A binder for this site on profilin, an actin-binding protein, here from the fungal family Orbiliaceae, faces a mixed chemical problem. Greasy side chains lie close to charged ones and to exposed backbone groups, and covering a polar group costs energy unless a new partner replaces the water it loses. All structures and effects on binding below are a model's predictions, not measurements.

Target sequence: MSWQSYVDTSLLSSHKIDKAAIFSADGESVWATTPGFNITPETVKFFAANYDSLDSFFSKSTNIGEAKYVCIAQEPAGDGAYLRHGKMGVVIIKTKQALIIAHHPDTVERYDATKVTVALATYLTSVGY

The starting design is an 89-residue minibinder that meets the target mainly through its third and fourth helices: SKRAIKLAKKIFKEMKPVKGDKKKSKKQAKKIAKKLKKELGDITELVAGMIGNFEYFLATAFGDEDEDEEELEELLEEFIRRILRARNQ

Backbone model:
Amino acid sequence: MSWQSYVDTSLLSSHKIDKAAIFSADGESVWATTPGFNITPETVKFFAANYDSLDSFFSKSTNIGEAKYVCIAQEPAGDGAYLRHGKMGVVIIKTKQALIIAHHPDTVERYDATKVTVALATYLTSVGY
Amino acid sequence: SKRAIKLAKKIFKEMKPVKGDKKKSKKQAKKIAKKLKKELGDITELVAGMIGNFEYFLATAFGDEDEDEEELEELLEEFIRRILRARNQ
């Protein structure tokens, strides 16, 4: 299965995630993305470099498109960061080799977005990623 | 920590009257952030950044009338807990 298939089938087809991307774990290479997901390379590199230090996430704000997102929580099971702008959110999960960034619209609850994103991360981990 | 729970409940109580009003939520969030900076004293750039993001979170989350109050209180507590922990570094 291609990396774009993970974005399209595992994330977007859930109807819980409206935009997503998968990068190498160091944030240096894009493996798949949604057209129009306006996340800058600098932002992705920040996520990759600071994933293990959530204080940095809580201290810095992130622009995705025109909206400012701030980290407000660690995801359950200690596996990621959750960023918010109003009722829209971004789930960030880093595996051994991949960095998954999944955005949900204001019509989708955090838990629903987190669940599908964690499911993909768990699968990728199980197959060595 | 009991301090984080107590402070989160206090802040929630202060934000609740303005919930759903974007302008008033922004104003109240600014007052709370200023008070928190004053109460914590000599803060690092890291902690100052956290308080800035906390202000933004309060303004945007409470500006939405439909936001779940129980979830907001939980998120407030987690954010406050991290600010207090980082302050004690």

## Round 1: Gly49 and Asp64

When the binder's Gly49 to Trp and Asp64 to Pro are applied together, predicted binding weakens sharply. Gly49, in helix 3, only grazes the target's Phe58 and Ser59, while the loop residue Asp64 rests against the target's Lys87. The variant has no reliable placement on the target. Tryptophan may be too bulky, or proline may distort the loop, but the paired change cannot tell us which matters.

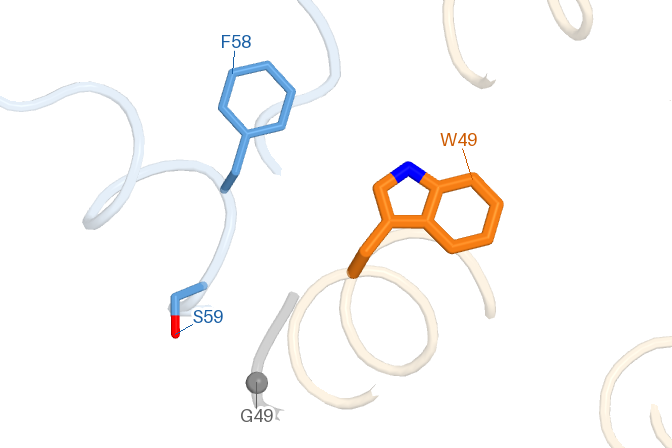
Gly49 to Trp, laid onto the earlier design's pose near the target's Phe58 and Ser59, with the old side chain gray, the new one orange and target residues blue. Here and below, any dashes link polar atoms that lie close in one sampled model; the text follows the consensus of the predictions, so the two can differ.

## Round 2: Met50

Set against the running best, binder Met50 to Phe is predicted to be at a disadvantage. Both side chains reach from helix 3 to the target's Asp55, Phe58 and Ser59. Elsewhere, however, binder Arg82 loses its salt bridge to Asp55, and binder Glu78 leaves the target's Ala73. A rigid ring may fit less comfortably than flexible methionine, disturbing its neighbors.

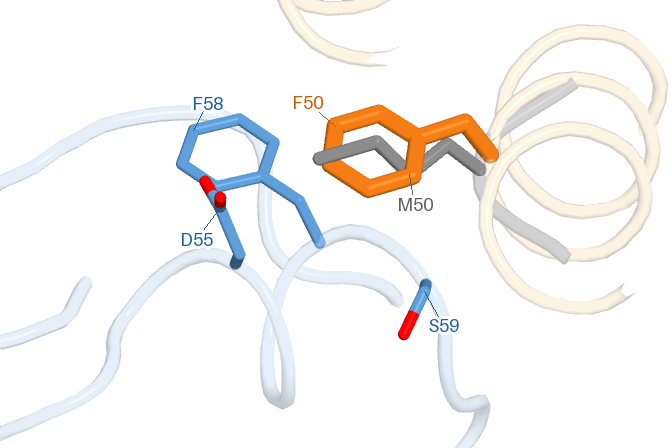
Met50 to Phe beside the target's Asp55, Phe58 and Ser59.

## Round 3: Glu67 and Phe79

The call for binder Glu67 to Gln with Phe79 to Asp is that predicted binding is far down. In the running best, loop residue Glu67 forms a salt bridge with the target's Arg84, and Phe79 in helix 4 lies against the target's Phe58 and Ile72. The variant yields no dependable pose. Removing a charge partner and putting a carboxylate against a greasy surface could each contribute.

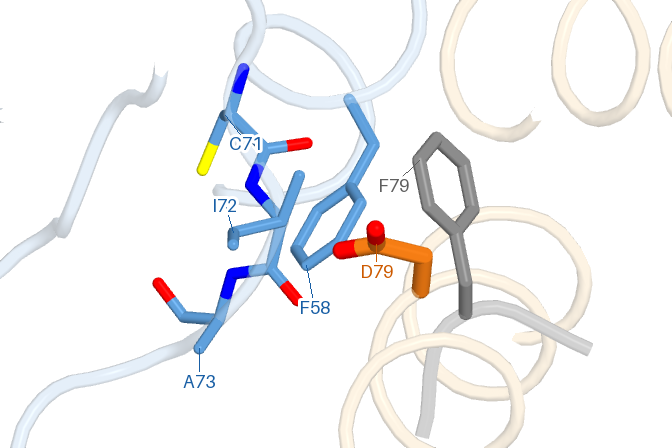
Phe79 to Asp, overlaid on the earlier design's pose with the target's Phe58, Cys71, Ile72 and Ala73.

## Round 4: Met50

With Met50 to Asn, the binder is expected to bind more weakly than the running best. Asparagine keeps the target's Phe58 but loses Asp55 and Ser59, and binder Leu46 stops packing against those same residues. New polar links, from binder Asp66 to target Lys87 and binder Arg85 to target Asp55, apparently do not compensate. Taken with round 2, this suggests that methionine's reach and flexibility both matter.

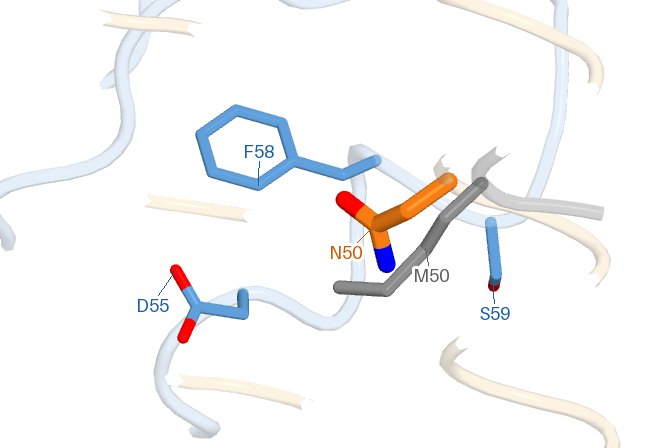
Met50 to Asn with the target's Asp55, Phe58 and Ser59.

## Round 5: Asn53

The binder variant Asn53 to Trp brings a large predicted loss of affinity. From helix 3, Asn53 hydrogen-bonds to the backbone of the target's Phe58, Ser59 and Lys60 and touches its Val70. With tryptophan, the model cannot place the binder with confidence. A compact amide both donates and accepts hydrogen bonds, a role that a bulky indole probably cannot fill.

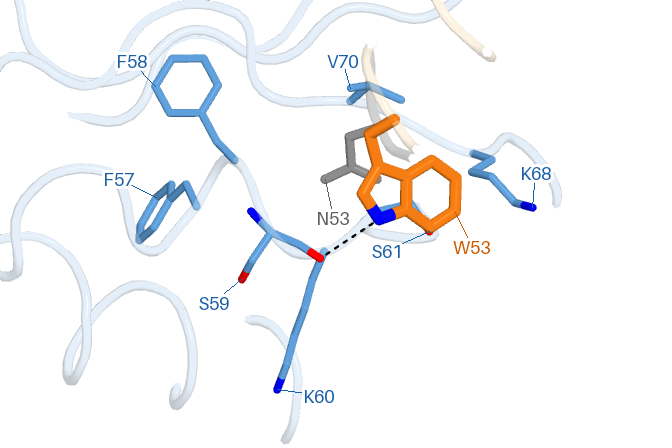
Asn53 to Trp among target residues including Phe58, Ser59, Lys60 and Val70.

## Round 6: Glu71

When binder Glu71 to Val is applied, the hold on the target should stay about the same. Glu71, in helix 4, only skims the target's Arg84 and Arg110, and valine makes no lasting contact. An acid near arginines looks useful, but this one seems to contribute little. The replacement is not kept.

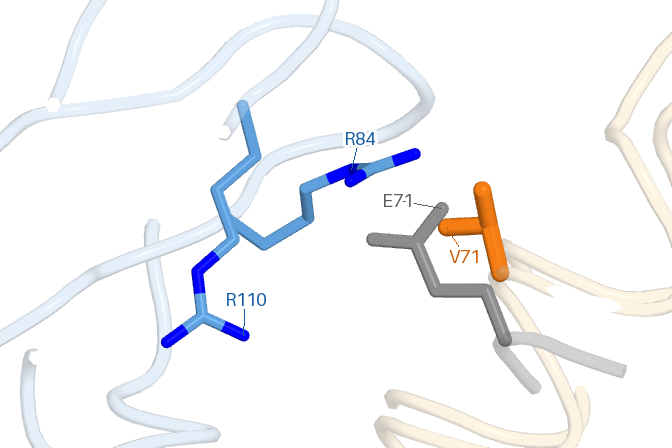
Glu71 to Val near the target's Arg84 and Arg110.

## Round 7: Phe79

Comparing binder Phe79 to Tyr with the running best, the predicted advantage goes to the running best. Phenylalanine packs against the target's Phe58 and Ile72, whereas the tyrosine variant has no trustworthy pose. The added hydroxyl may lack room or a partner on this nonpolar surface, a reading that also fits the aspartate of round 3.

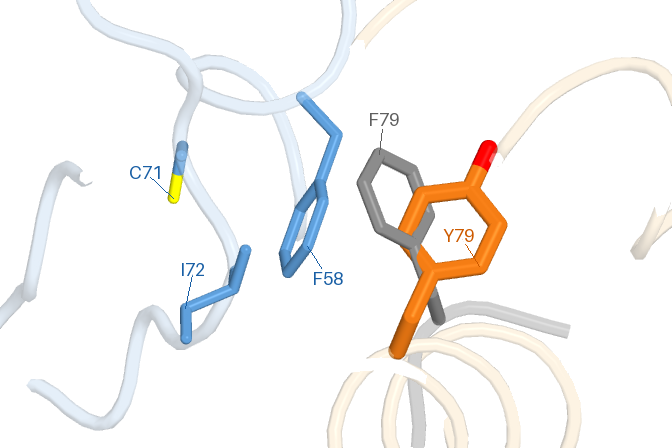
Phe79 to Tyr beside the target's Phe58, Cys71 and Ile72.

## Round 8: Asn53

For binder Asn53 to Phe, the computed call is a steep drop in binding. Again no convincing pose emerges. Phenylalanine is smaller than tryptophan but still bulky, and its ring cannot replace asparagine's hydrogen bonds to the target backbone. Both results point to a need for a small, polar side chain.

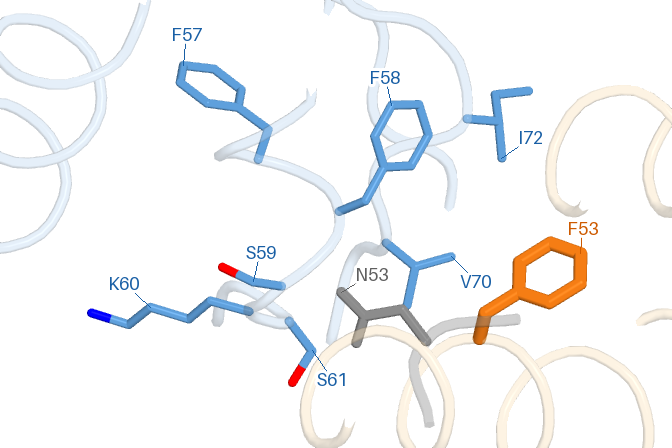
Asn53 to Phe near target residues including Phe58, Ser59, Lys60 and Val70.

## Round 9: Leu46 and Tyr56

Carrying Leu46 to Glu and Tyr56 to Glu, the binder is predicted to bind less tightly than the running best. In helix 3, Leu46 packs against the target's Asp55 and Ser59, whereas Glu46 brings a like charge close to Asp55. Tyr56 touches the target's Lys68 and Val70 and hydrogen-bonds to the Lys68 backbone and His85, but Glu56 retains only Val70. Binder Arg82 also loses its salt bridge to Asp55. Repulsion and lost contacts are both plausible causes.

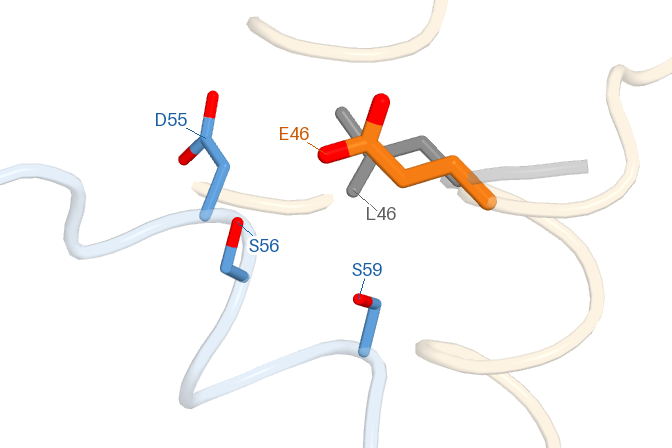
Leu46 to Glu with the target's Asp55, Ser56 and Ser59.

## Round 10: Glu71

Binder Glu71 to Ile gives roughly equal predicted affinity. Like valine, isoleucine finds no steady partner, and losing glutamate's glancing approach to the target's arginines seems to cost little. The position appears peripheral, and the starting design remains the running best.

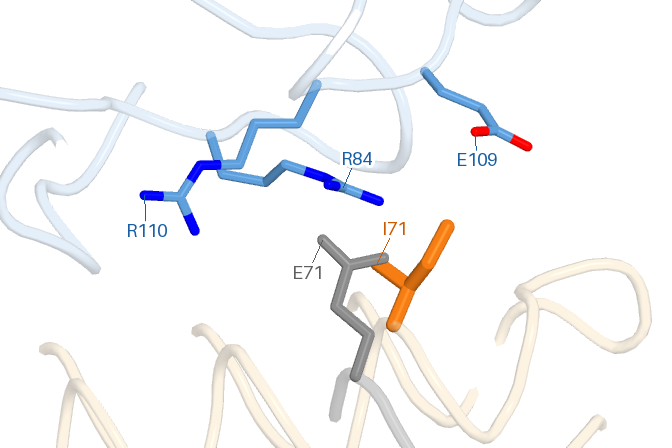
Glu71 to Ile near the target's Arg84, Glu109 and Arg110.

## Round 11: Leu75 and Glu77

When binder Leu75 to Gln and Glu77 to Arg are applied, binding should strengthen. Both sit in helix 4. Gln75 preserves leucine's packing on the target's Ile72 and adds a hydrogen bond to its Arg84, while position 77 has no stable target contact before or after. Binder Phe79 gains the target's Val70, although binder Asp64 and Glu78 lose their packing.

Glutamine plausibly suits a border between greasy and charged surfaces, but neither replacement is tested alone, so the credit belongs to the pair. Both enter the running best.

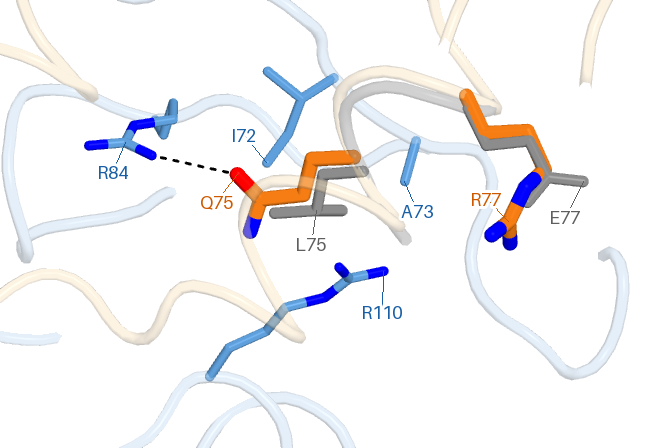
Leu75 to Gln and Glu77 to Arg with the target's Ile72, Ala73, Arg84 and Arg110.

## Round 12: Ala61

Between binder Ala61 to Pro and the new running best, the prediction favors the running best. Alanine in helix 3 hardly reaches the target's Arg84. Proline packs against it, but binder Asn53 loses its hydrogen bond to the backbone of target Ser59. Proline is larger and lacks the backbone NH that helices use, so it may shift the helix.

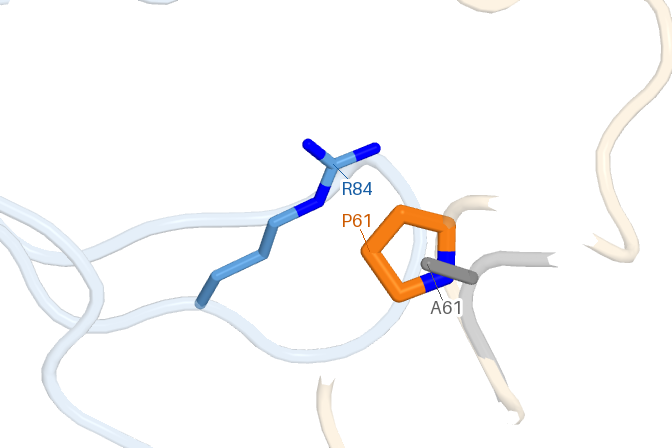
Ala61 to Pro beside the target's Arg84.

## Round 13: Thr60

The call for binder Thr60 to Asp is that predicted binding is up. Threonine, in helix 3, has no persistent target contact. Aspartate forms a salt bridge with the target's Arg84 and a hydrogen bond to the backbone of its Gly86, and binder Arg85 gains a salt bridge with target Asp55. The short carboxylate seems well placed to satisfy a charge and a backbone group at once. Asp60 is carried forward.

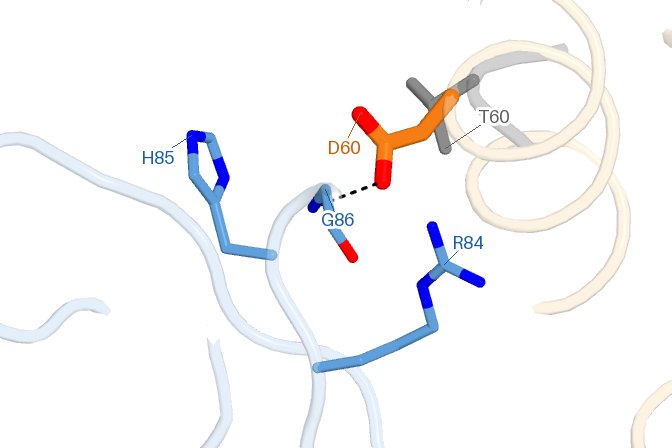
Thr60 to Asp with the target's Arg84, His85 and Gly86.

## Round 14: Glu45

With Glu45 to Gly, the binder is expected to bind about as strongly as the running best. Either residue at this helix 3 position merely brushes the target's Ser59, so the side chain probably adds little to the interface. Glu45 stays.

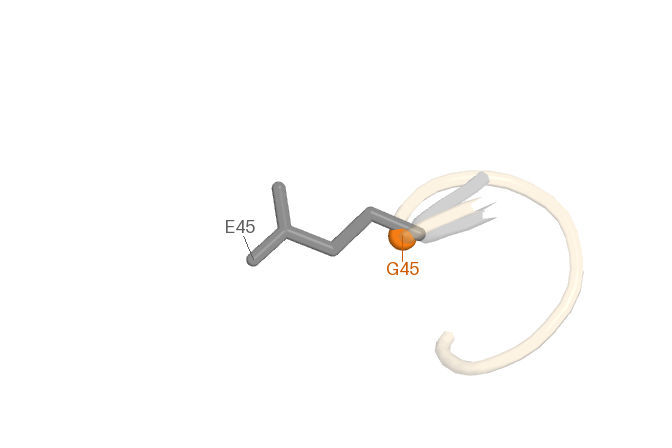
Glu45 to Gly, with no target residue close enough to be drawn.

## Round 15: Phe57

Binder Phe57 to Glu produces a large loss in computed affinity. The ring in helix 3 packs against the target's Ile72 and Arg84. Glutamate still touches Ile72 and even forms a salt bridge with Arg84, but other contacts go: binder Leu46 with target Ser59, binder Asn53 with target Phe58, and binder Glu67 with target Lys87. The ring's broad nonpolar face is probably worth more than another acid at an arginine already paired with binder Asp60.

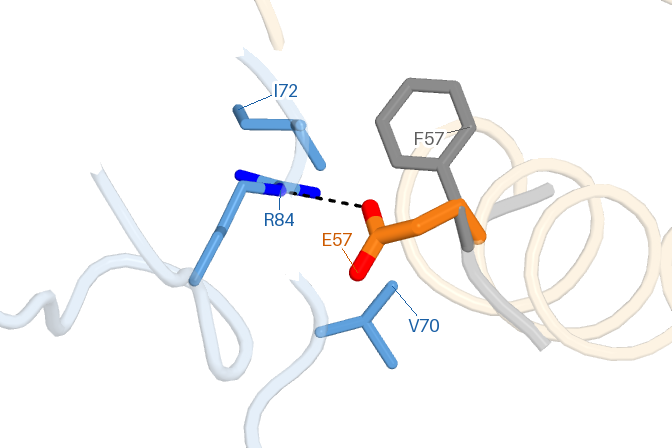
Phe57 to Glu near the target's Val70, Ile72 and Arg84.

## Round 16: Ala61

When binder Ala61 to Leu is applied, binding should weaken greatly. Leucine packs against the target's Arg84, which alanine only grazes, but binder Phe57 and Asp60 lose their packing and salt bridge with that arginine. As with proline, a larger residue gains a contact and appears to displace more valuable ones.

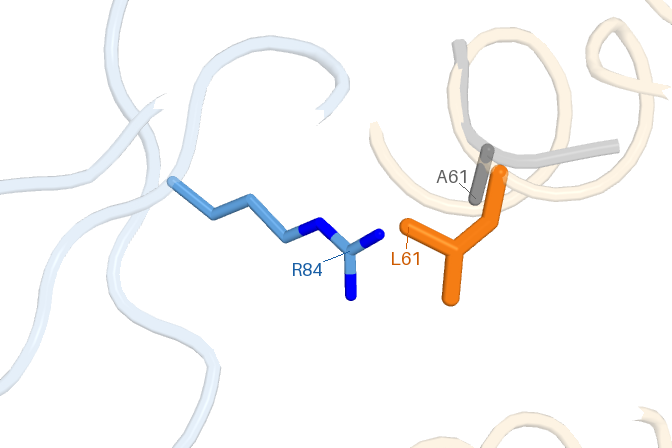
Ala61 to Leu beside the target's Arg84.

## Round 17: Asn53 and Ala61

Weighing binder Asn53 to Phe plus Ala61 to Asp against the running best, the prediction strongly favors the running best. The variant has no credible pose, and phenylalanine cannot make Asn53's hydrogen bonds to the target's Phe58 and Lys60 backbone. Since Phe53 alone was already very damaging in round 8, we learn little about aspartate at position 61, near the target's Arg84.

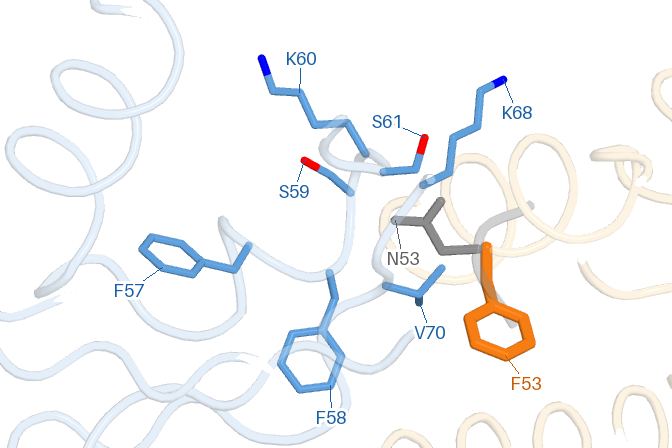
Asn53 to Phe among target residues including Phe58, Lys60 and Val70.

## Round 18: Arg82

For binder Arg82 to Val, the modelled call is stronger binding. Arginine, in helix 4, forms a salt bridge with the target's Asp55 and packs against its Phe58. Valine gives up the bridge and packs against both, while binder Asn53 loses its packing on Phe58. Binder Arg85 now pairs with Asp55 too, so Arg82's charge may be dispensable, and a compact nonpolar group may sit better by the ring. Val82 is kept.

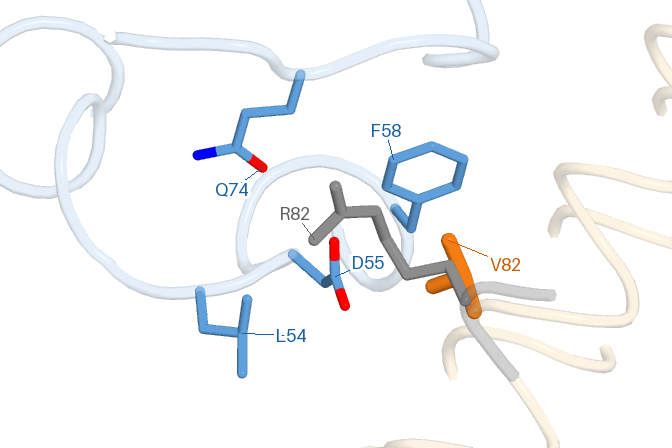
Arg82 to Val with the target's Leu54, Asp55, Phe58 and Gln74.

## The resulting design

The overall best combines Thr60 to Asp, Leu75 to Gln, Glu77 to Arg and Arg82 to Val. It is predicted to bind far better than the starting design, and its interface is modelled with confidence.

Final sequence: SKRAIKLAKKIFKEMKPVKGDKKKSKKQAKKIAKKLKKELGDITELVAGMIGNFEYFLADAFGDEDEDEEELEEQLREFIRVILRARNQ

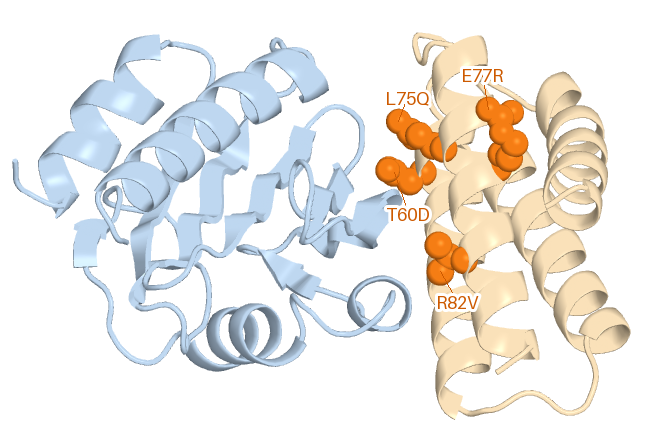
The whole final complex, with the target pale blue, the binder pale orange and side chains that differ from the start as orange spheres.

## What this target wants

The predictions favor nonpolar cover for the target's Phe58, Val70 and Ile72, supplied by the binder's flexible Met50, aromatic Phe57 and Phe79, and compact Val82. Binder Asn53 provides a small amide for the target's exposed backbone. Binder Leu46 and Tyr56 add packing and, for tyrosine, a hydrogen bond to target His85, though they were only tested together.

Around that center, the predictions favor well-placed polar partners: binder Asp60, Glu67 and Gln75 for the target's Arg84, and binder Arg85 for its Asp55. Binder positions 45 and 71 tolerate the replacements tried.

They argue against aromatic rings at binder positions 50 and 53, a short polar group at 50, anything bulkier than alanine at 61, added polarity at 57 or 79, and probably an acid facing the target's Asp55. A new contact appears worthwhile only when it outweighs those it disturbs.